A tyrosine, the only aromatic residue in the site, sits in a loop beside a short N-terminal helix of the target, an RNA polymerase sigma factor from Alteromonadales. The binder is a helical miniprotein of 72 residues. The structures and binding effects described here are a computer model's estimates, and none has been measured.

Target sequence: MDIIESKLIAKVIVDENHHAFAKLVNLHQSQIRNYARRLCKGDNALADDISQETFITAFEKVKNYDARGSFIGWLLTICYRHFLQYIRKNKFVLNDDPIEIQITDNIEPQILIEQALYYVTHEERSAITLNSNFGHTHQEISKIMQLPIGTVKSHISRGKAKIAELLSEKNVDNSKDKKRGAA

Starting binder: MSADELWREILKKFLKLIEESDDEKSEKYLEVFFKLVRTGRREIRKYFFKDEFKGLDEDEKLEALLELFSKR

Folding the sequences together gives this model.
């Protein structure tokens, strides 16, 4: 239990304390925005909108937070639901453009992996991000995404396999002039 | 006193205990605080007006609730 965070949450529950809530936003906004950005395939404007909606809803529903899971996990649940509402309301798929992974000499590995995540489905992208970046267990992700644990495991496995295959193809194209090691 | 007023007053007193305590005690009080939030207004009223709490003042009832929700 994070004592500083939990004290802030308690103040919001008891007093509707906007100052305490602003501190909770400052603690978590970067993580929520980064998750939303990955869901939205790098659409920063949409990710900011979904992030803002997440915190508005969190303030309205903080009395429903019961501390059985982490507060960030609860925020991620709200964020994922807002994303699903967005794609359901908008008939156009966010991934209507083919993903292009750009390999440059100085590309950061995290940026390359993030671009590869745009190749997978949004469920796979969400589950991988929650598992690899936030460190959530399959059980926690099952609760966040409201999917059976077997489905979560399948999304992670299939998504990681797609990413590994895509990055292997890019490595072959990028290093055509280089021999691979021994057989 | 209404169930809502009782629930709020109990949570306010636990928040005061949390703010006045060191980190070790605060963690224990926070665990109880969130158990009370999960229990909800209707359920906490049942505990507060049970026969075993009858005759206790508000501070004694809070100590009894702390004891009750500190254990499983």
């Amino acid at each position: 239990m994070d004592i500083i965070e939990s004290k802030l949450i308690a103040k919001v529950i008891v007093d509707e304390n906007h100052h305490a809530f602003a501190k909770l936003v400052n603690l978590h906004q970067s993580q929520i925005r980064n998750y939303a950005r990955r869901l939205c395939k790098g659409d920063n404007a949409l990710a900011d909108d979904i992030s803002q909606e997440t915190f508005i809803t969190a303030f309205e529903k903080v009395k429903n937070y019961d501390a059985r899971g982490s507060f960030i996990g609860w925020l991620l649940t709200i964020c994922y639901r807002h994303f699903l509402q967005y794609i359901r309301k908008n008939k156009f798929v966010l991934n209507d453009d083919p993903i292009e992974i750009q390999i440059t000499d100085n590309i950061e590995p995290q940026i390359l992996i993030e671009q590869a995540l745009y190749y997978v489905t949004h469920e796979e992208r969400s589950a991988i991000t929650l598992n690899s970046n936030f460190g959530h267990t399959h059980q926690e992700i099952s609760k966040i995404m409201q999917l059976p644990i077997g489905t979560v495991k399948s999304h992670i496995s299939r998504g990681k396999a797609k990413i590994a295959e895509l990055l292997s193809e890019k490595n072959v194209d990028n290093s055509k002039d280089k021999k691979r090691g021994a057989a | 006193m209404s169930a809502d007023e009782l629930w709020r007053e109990i949570l306010k007193k636990f928040l005061k205990l949390i703010e006045e305590s060191d980190d070790e005690k605060s963690e224990k009080y926070l665990e109880v605080f969130f158990k009370l939030v999960r229990t909800g207004r209707r359920e906490i009223r049942k505990y507060f007006f049970k026969d075993e709490f009858k005759g206790l003042d508000e501070d004694e009832k809070l100590e009894a609730l702390l004891e009750l929700f500190s254990k499983r």

The target's helix presents I3, S6, I9, A10, I13 and V14, bordered by K7 and K11, while the loop runs from Y65 to R68. The binder's first helix contacts this surface through K12, L15, I18 and E19, and its second through E27, L30, F33, F34, V37 and R38. Each trial makes replacements in the best design so far, initially the starting binder.

## Trial 1: I10L+L65F

The I10L+L65F variant is predicted to engage the target about as strongly as the starting binder. These positions, in the binder's first and third helices, make no steady target contact before or after. Both remain hydrophobic, which may explain why the exchanges are tolerated. Neither is carried forward.

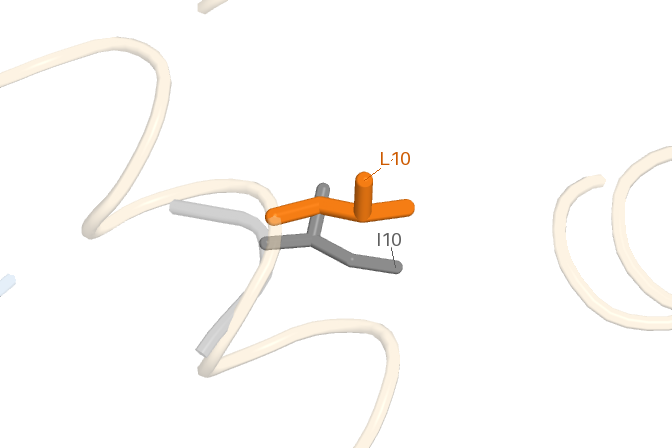
Binder replacement I10L, with no target residue close enough to draw; close-ups show the old side chain in gray, the new one in orange and target residues in blue. Here and below, any dashes link polar atoms that lie close in one sampled model; the discussion ignores those that don't recur across predictions.

## Trial 2: E19S+L30I

Against the target, E19S+L30I is predicted to perform far worse than the best design so far. Binder E19 forms a salt bridge with target K11, which the short, neutral serine cannot maintain. Binder L30 rests against target M1, I3, S6 and K7, and isoleucine, branching closer to the backbone, no longer reaches K7. Either loss could matter, and the pair is dropped.

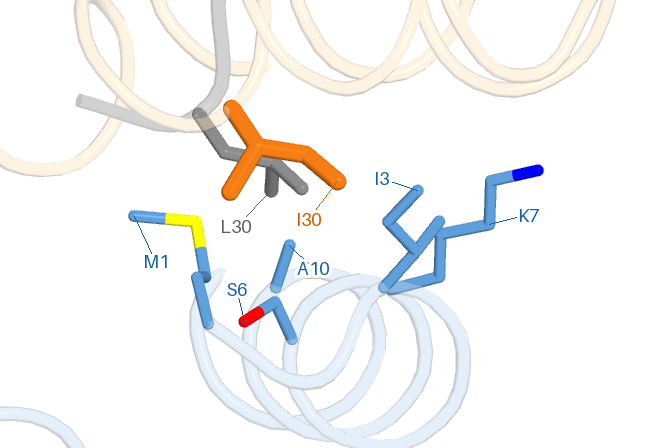
Binder L30I beside target M1, I3, S6, K7 and A10.

## Trial 3: F33L+A64V

Following F33L+A64V, the binder is expected to bind less tightly. Its F33 ring covers target A10, I13 and V14, whereas leucine reaches only A10. Binder R38 also loses its hydrogen bond to the backbone of target D66. Position 64 makes no steady contact either way, so poorer coverage of the hydrophobic patch is the likelier cause. The starting binder stays.

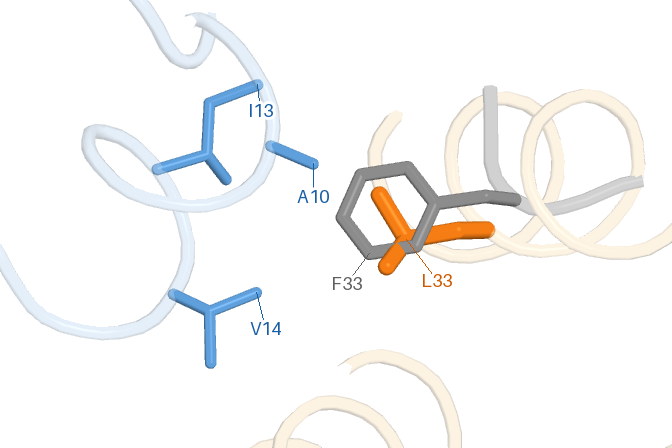
Binder F33L beside target A10, I13 and V14.

## Trial 4: L30R+F34L

The L30R+F34L variant engages the target less strongly in the prediction. Binder F34 normally bridges the target's helix and loop, touching S6, I9, Y65 and A67. After the replacements the pose shifts, and both new side chains contact only target I3. A charged residue and a smaller hydrophobe together seem unable to hold the original arrangement, and neither is kept.

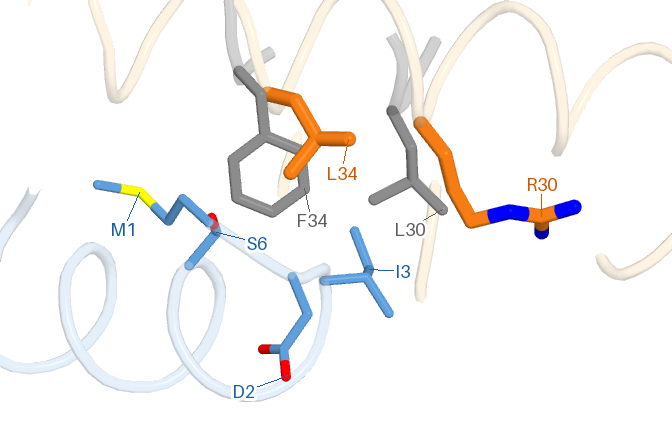
Binder L30R+F34L near target M1, D2, I3 and S6, with the old binder laid onto the new pose.

## Trial 5: E9K+K71R

E9K+K71R is predicted to perform on par with the best design so far. The first replacement reverses a charge in the binder's first helix, and the second preserves one in its third. Neither position contacts the target steadily in either form, consistent with the lack of effect. The starting binder is retained.

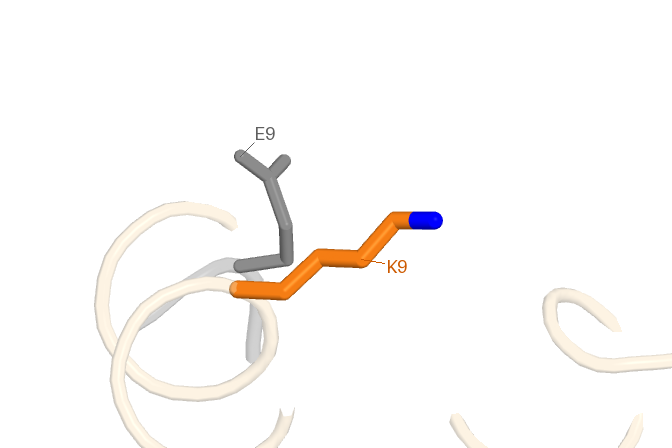
Binder E9K, with no target residue close enough to draw.

## Trial 6: L15E+E27W

Following L15E+E27W, modelled binding is weaker. Binder L15 lies against target K11 and V14, and glutamate keeps those contacts while adding A10. Tryptophan at binder position 27 keeps target I3 and adds D2, though neighbouring L30 loses target M1. Touching more residues need not help: a carboxylate beside nonpolar A10 and V14 plausibly pays a price for shedding water. The pair is discarded.

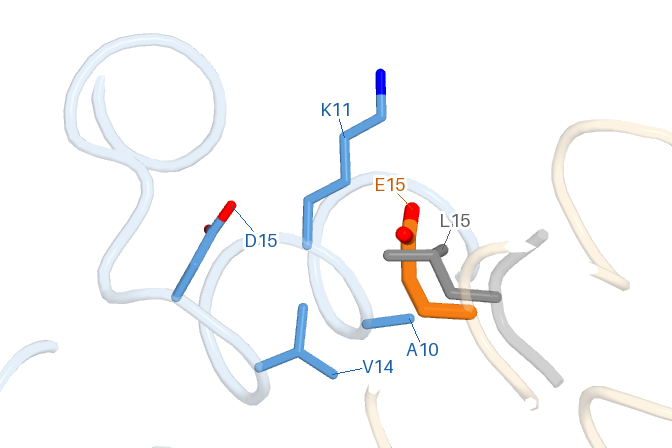
Binder L15E beside target A10, K11, V14 and D15.

## Trial 7: I18Y+R38W

The I18Y+R38W variant is predicted to engage the target far less strongly. In the starting binder, I18 leans on target K7, while R38 lies along target D66 and R68 and donates a hydrogen bond to the D66 backbone. The variant cannot be placed reliably, so its contacts are unknown. Either bulky ring might disrupt the fit, and neither is adopted.

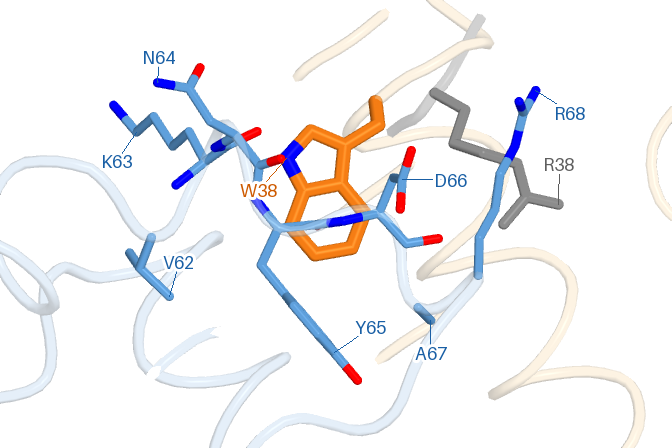
Binder R38W near target residues V62 to R68, with the variant laid onto the earlier design's pose.

## Trial 8: L30Y+R38N

Against the target, L30Y+R38N performs far worse in the model. Tyrosine at binder position 30 keeps target I3, S6 and K7 but gives up M1. Asparagine at 38 hydrogen-bonds to the backbone of target A67, leaving D66 and R68 behind. Binder I18 and F33 also lose target K7 and I13, respectively. The new hydrogen bond apparently cannot offset these losses, so the starting binder stays.

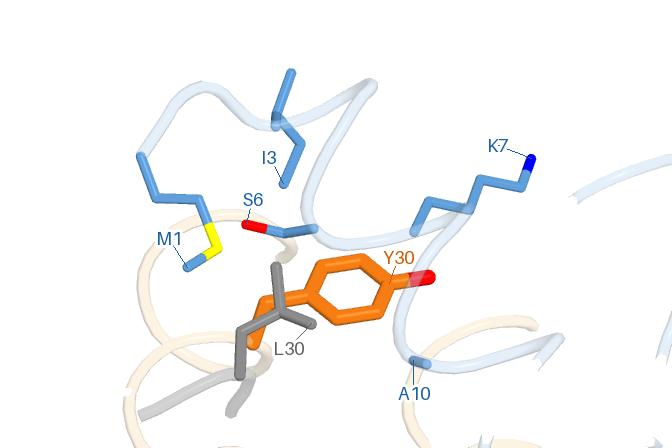
Binder L30Y beside target M1, I3, S6, K7 and A10.

## Trial 9: L11W+R38D

Following L11W+R38D, the binder is expected to bind far less tightly. Binder L11 only grazes target I13 and V14, and the variant has no dependable pose to show where tryptophan goes. Aspartate at 38 might seem to suit target R68, but it also brings negative charge near D66 and lacks arginine's reach and hydrogen-bond donors. Either replacement could be responsible, and both are dropped.

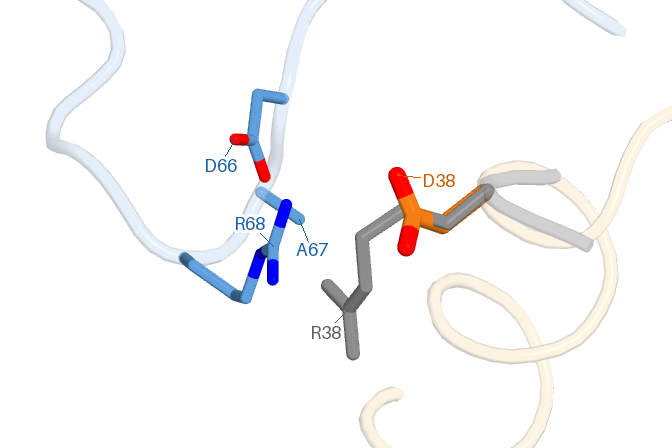
Binder R38D near target D66, A67 and R68.

## Trial 10: L30H+R38K

The L30H+R38K variant is predicted to engage the target far more weakly, and its position on the target is uncertain. Histidine puts a polar ring where binder L30 meets target M1 and I3. Lysine preserves the charge of binder R38 but lacks its flat guanidinium group. Arginine's shape may therefore matter, although L30H alone could account for the result. Neither is kept.

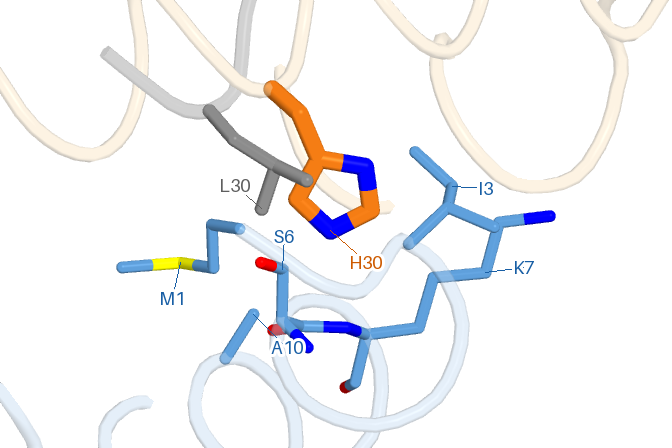
Binder L30H beside target M1, I3, S6, K7 and A10.

## Trial 11: L11F+L15I

L11F+L15I is predicted to perform worse than the best design so far. Phenylalanine at binder position 11 makes fuller contact with target V14, while isoleucine at 15 keeps V14 and trades K11 for A10. Both remain hydrophobic, and the contacts do not clearly explain the decline. The starting binder stays.

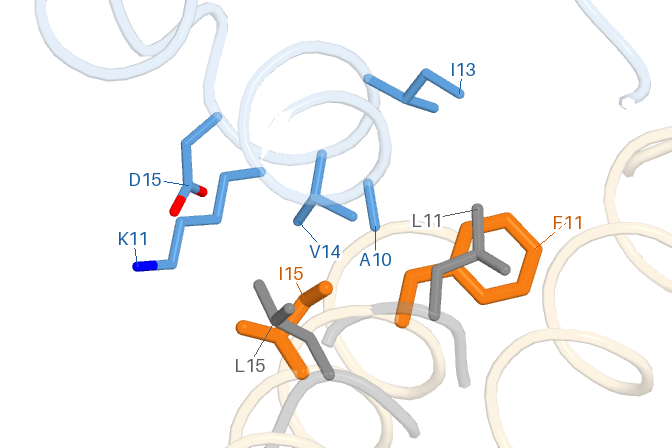
Binder L11F+L15I beside target A10, K11, I13, V14 and D15.

## Trial 12: R8H+T39D

Following R8H+T39D, the binder is expected to bind more tightly. Binder R8 sits near target K63, another positive charge. The largely neutral histidine instead rests against target V14 and hydrogen-bonds to its backbone. Position 39 has no steady contact before or after. Relieved repulsion and the new contact plausibly explain the gain, though T39D may contribute. Both are carried forward in the new best design so far.

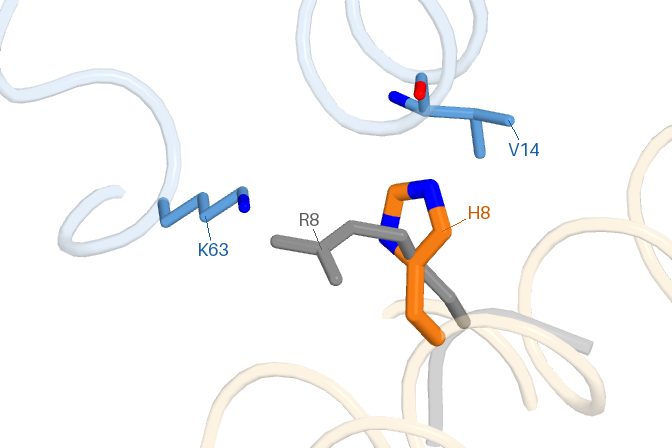
Binder R8H near target V14 and K63.

## Trial 13: L15H+F34M

The L15H+F34M variant engages the target less strongly in the prediction than the best design so far. Histidine at binder position 15 keeps target A10 and V14 but loses K11. Methionine at 34 touches only target M1, abandoning S6, I9, Y65 and A67. Like leucine earlier, it seems a poor substitute for a ring between helix and loop, although L15H may share the cost. The pair is dropped.

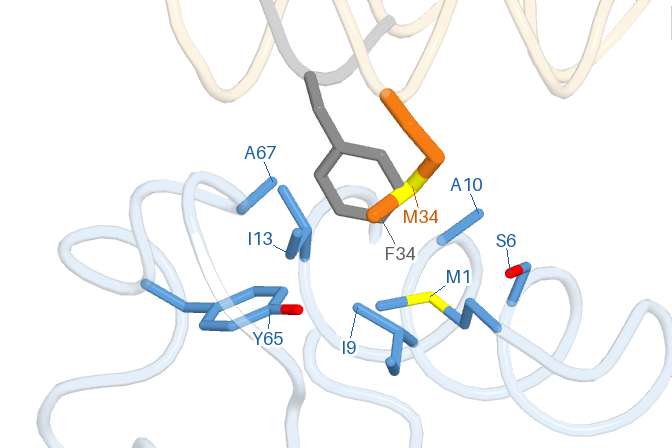
Binder F34M near target M1, S6, I9, A10, I13, Y65 and A67.

## Trial 14: I10L+S26A

Against the target, I10L+S26A is predicted to perform better than the best design so far. Binder position 10 still has no steady contact, and 26 only brushes target K7 in either form. Binder H8 even loses its hydrogen bond, so the contacts do not explain the gain. Alanine favors helices more than serine does and may steady the second helix. I10L accompanied no gain earlier, but in a different background, so credit remains uncertain. Both join R8H+T39D.

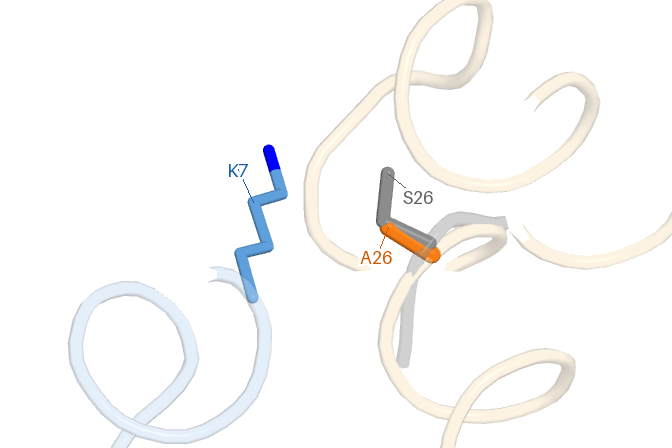
Binder S26A near target K7.

## Trial 15: E27A+I44L

Following E27A+I44L, predicted binding is weaker than for the best design so far. Binder E27 lies against target I3, presumably through its side-chain carbons, whereas alanine only skims M1 and I3. Position 44 makes no steady contact with either side chain. Lost packing at the edge of the site is a reasonable explanation, and neither replacement is kept.

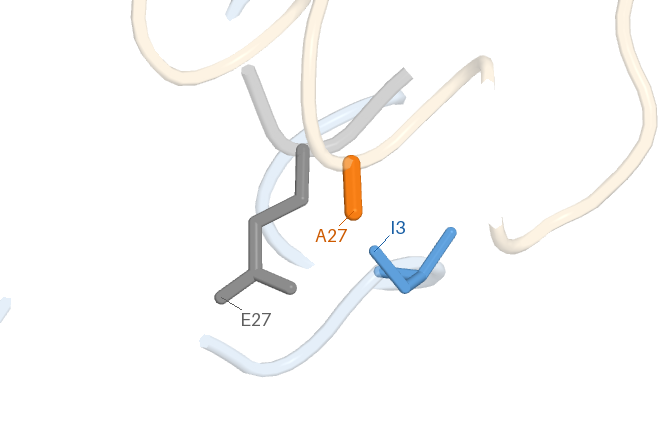
Binder E27A near target I3.

## Trial 16: F33Q+D39S

The F33Q+D39S variant is predicted to engage the target far less strongly. Glutamine makes only glancing contact with target A10 and V14 and leaves I13, while binder L30 loses target I3. Serine removes the faint contact that binder D39 now makes with target R68. As with F33L, uncovering the hydrophobic patch probably hurts, though the lost negative charge may too. Both are discarded.

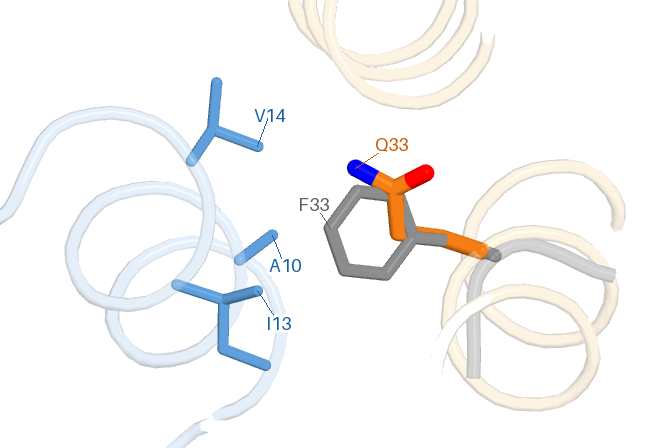
Binder F33Q beside target A10, I13 and V14.

## Trial 17: W7F+L36M

W7F+L36M performs worse in the model than the best design so far. Binder W7 lightly touches target K63, and the smaller phenylalanine has no steady contact. Position 36 has none before or after. So little changes at the interface that the cause is unclear, and it may lie in the binder's own packing. Neither is carried forward.

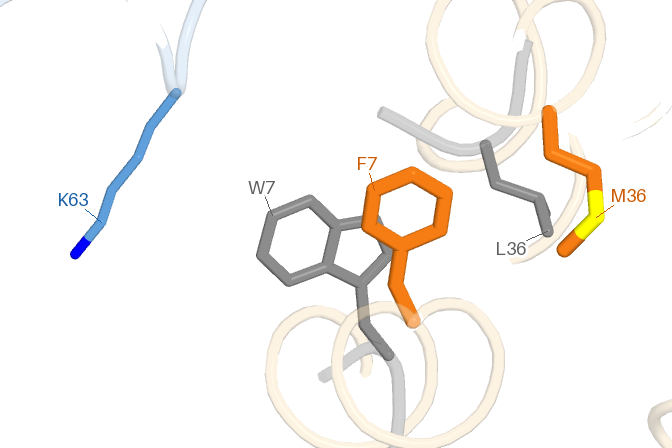
Binder W7F+L36M, with target K63 drawn.

The best design overall is the one from trial 14, carrying R8H+I10L+S26A+T39D. It is predicted to bind far better than the starting binder, with a confidently modelled interface.

Final binder: MSADELWHELLKKFLKLIEESDDEKAEKYLEVFFKLVRDGRREIRKYFFKDEFKGLDEDEKLEALLELFSKR

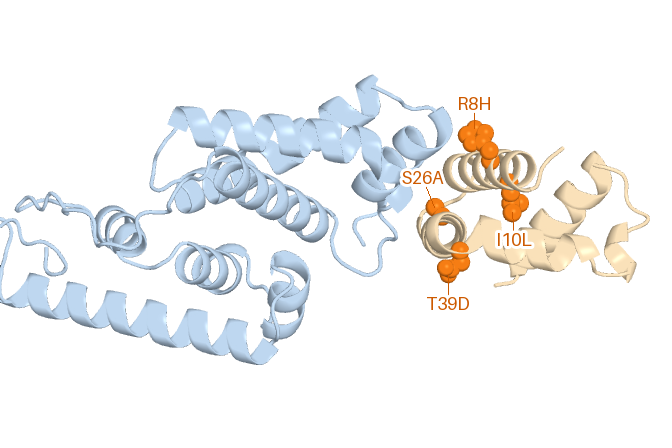
The final complex, with the target in pale blue, the binder in pale orange and side chains that differ from the start as orange spheres.

Because replacements always come in pairs, preferences at single positions are inferences. The predictions favor a hydrophobic center, with binder F33 covering target A10, I13 and V14, and F34 reaching from S6 and I9 to Y65 and A67. Leucine suits binder position 30, against target M1, I3, S6 and K7, and position 15, against A10, K11 and V14. Binder K12, I18 and V37 complete the packing on target V14, K7 and I13, respectively.

Around the rim, the predictions favor arginine at binder position 38 along target D66 and R68, despite the like charge of R68, and glutamate at 27 against I3. They also favor histidine at 8 together with aspartate at 39, and leucine at 10 together with alanine at 26. They argue against smaller or polar substitutes for F33 and F34, against disturbing L15, L30 or R38 even conservatively, and probably against placing a positive charge at position 8, next to target K63.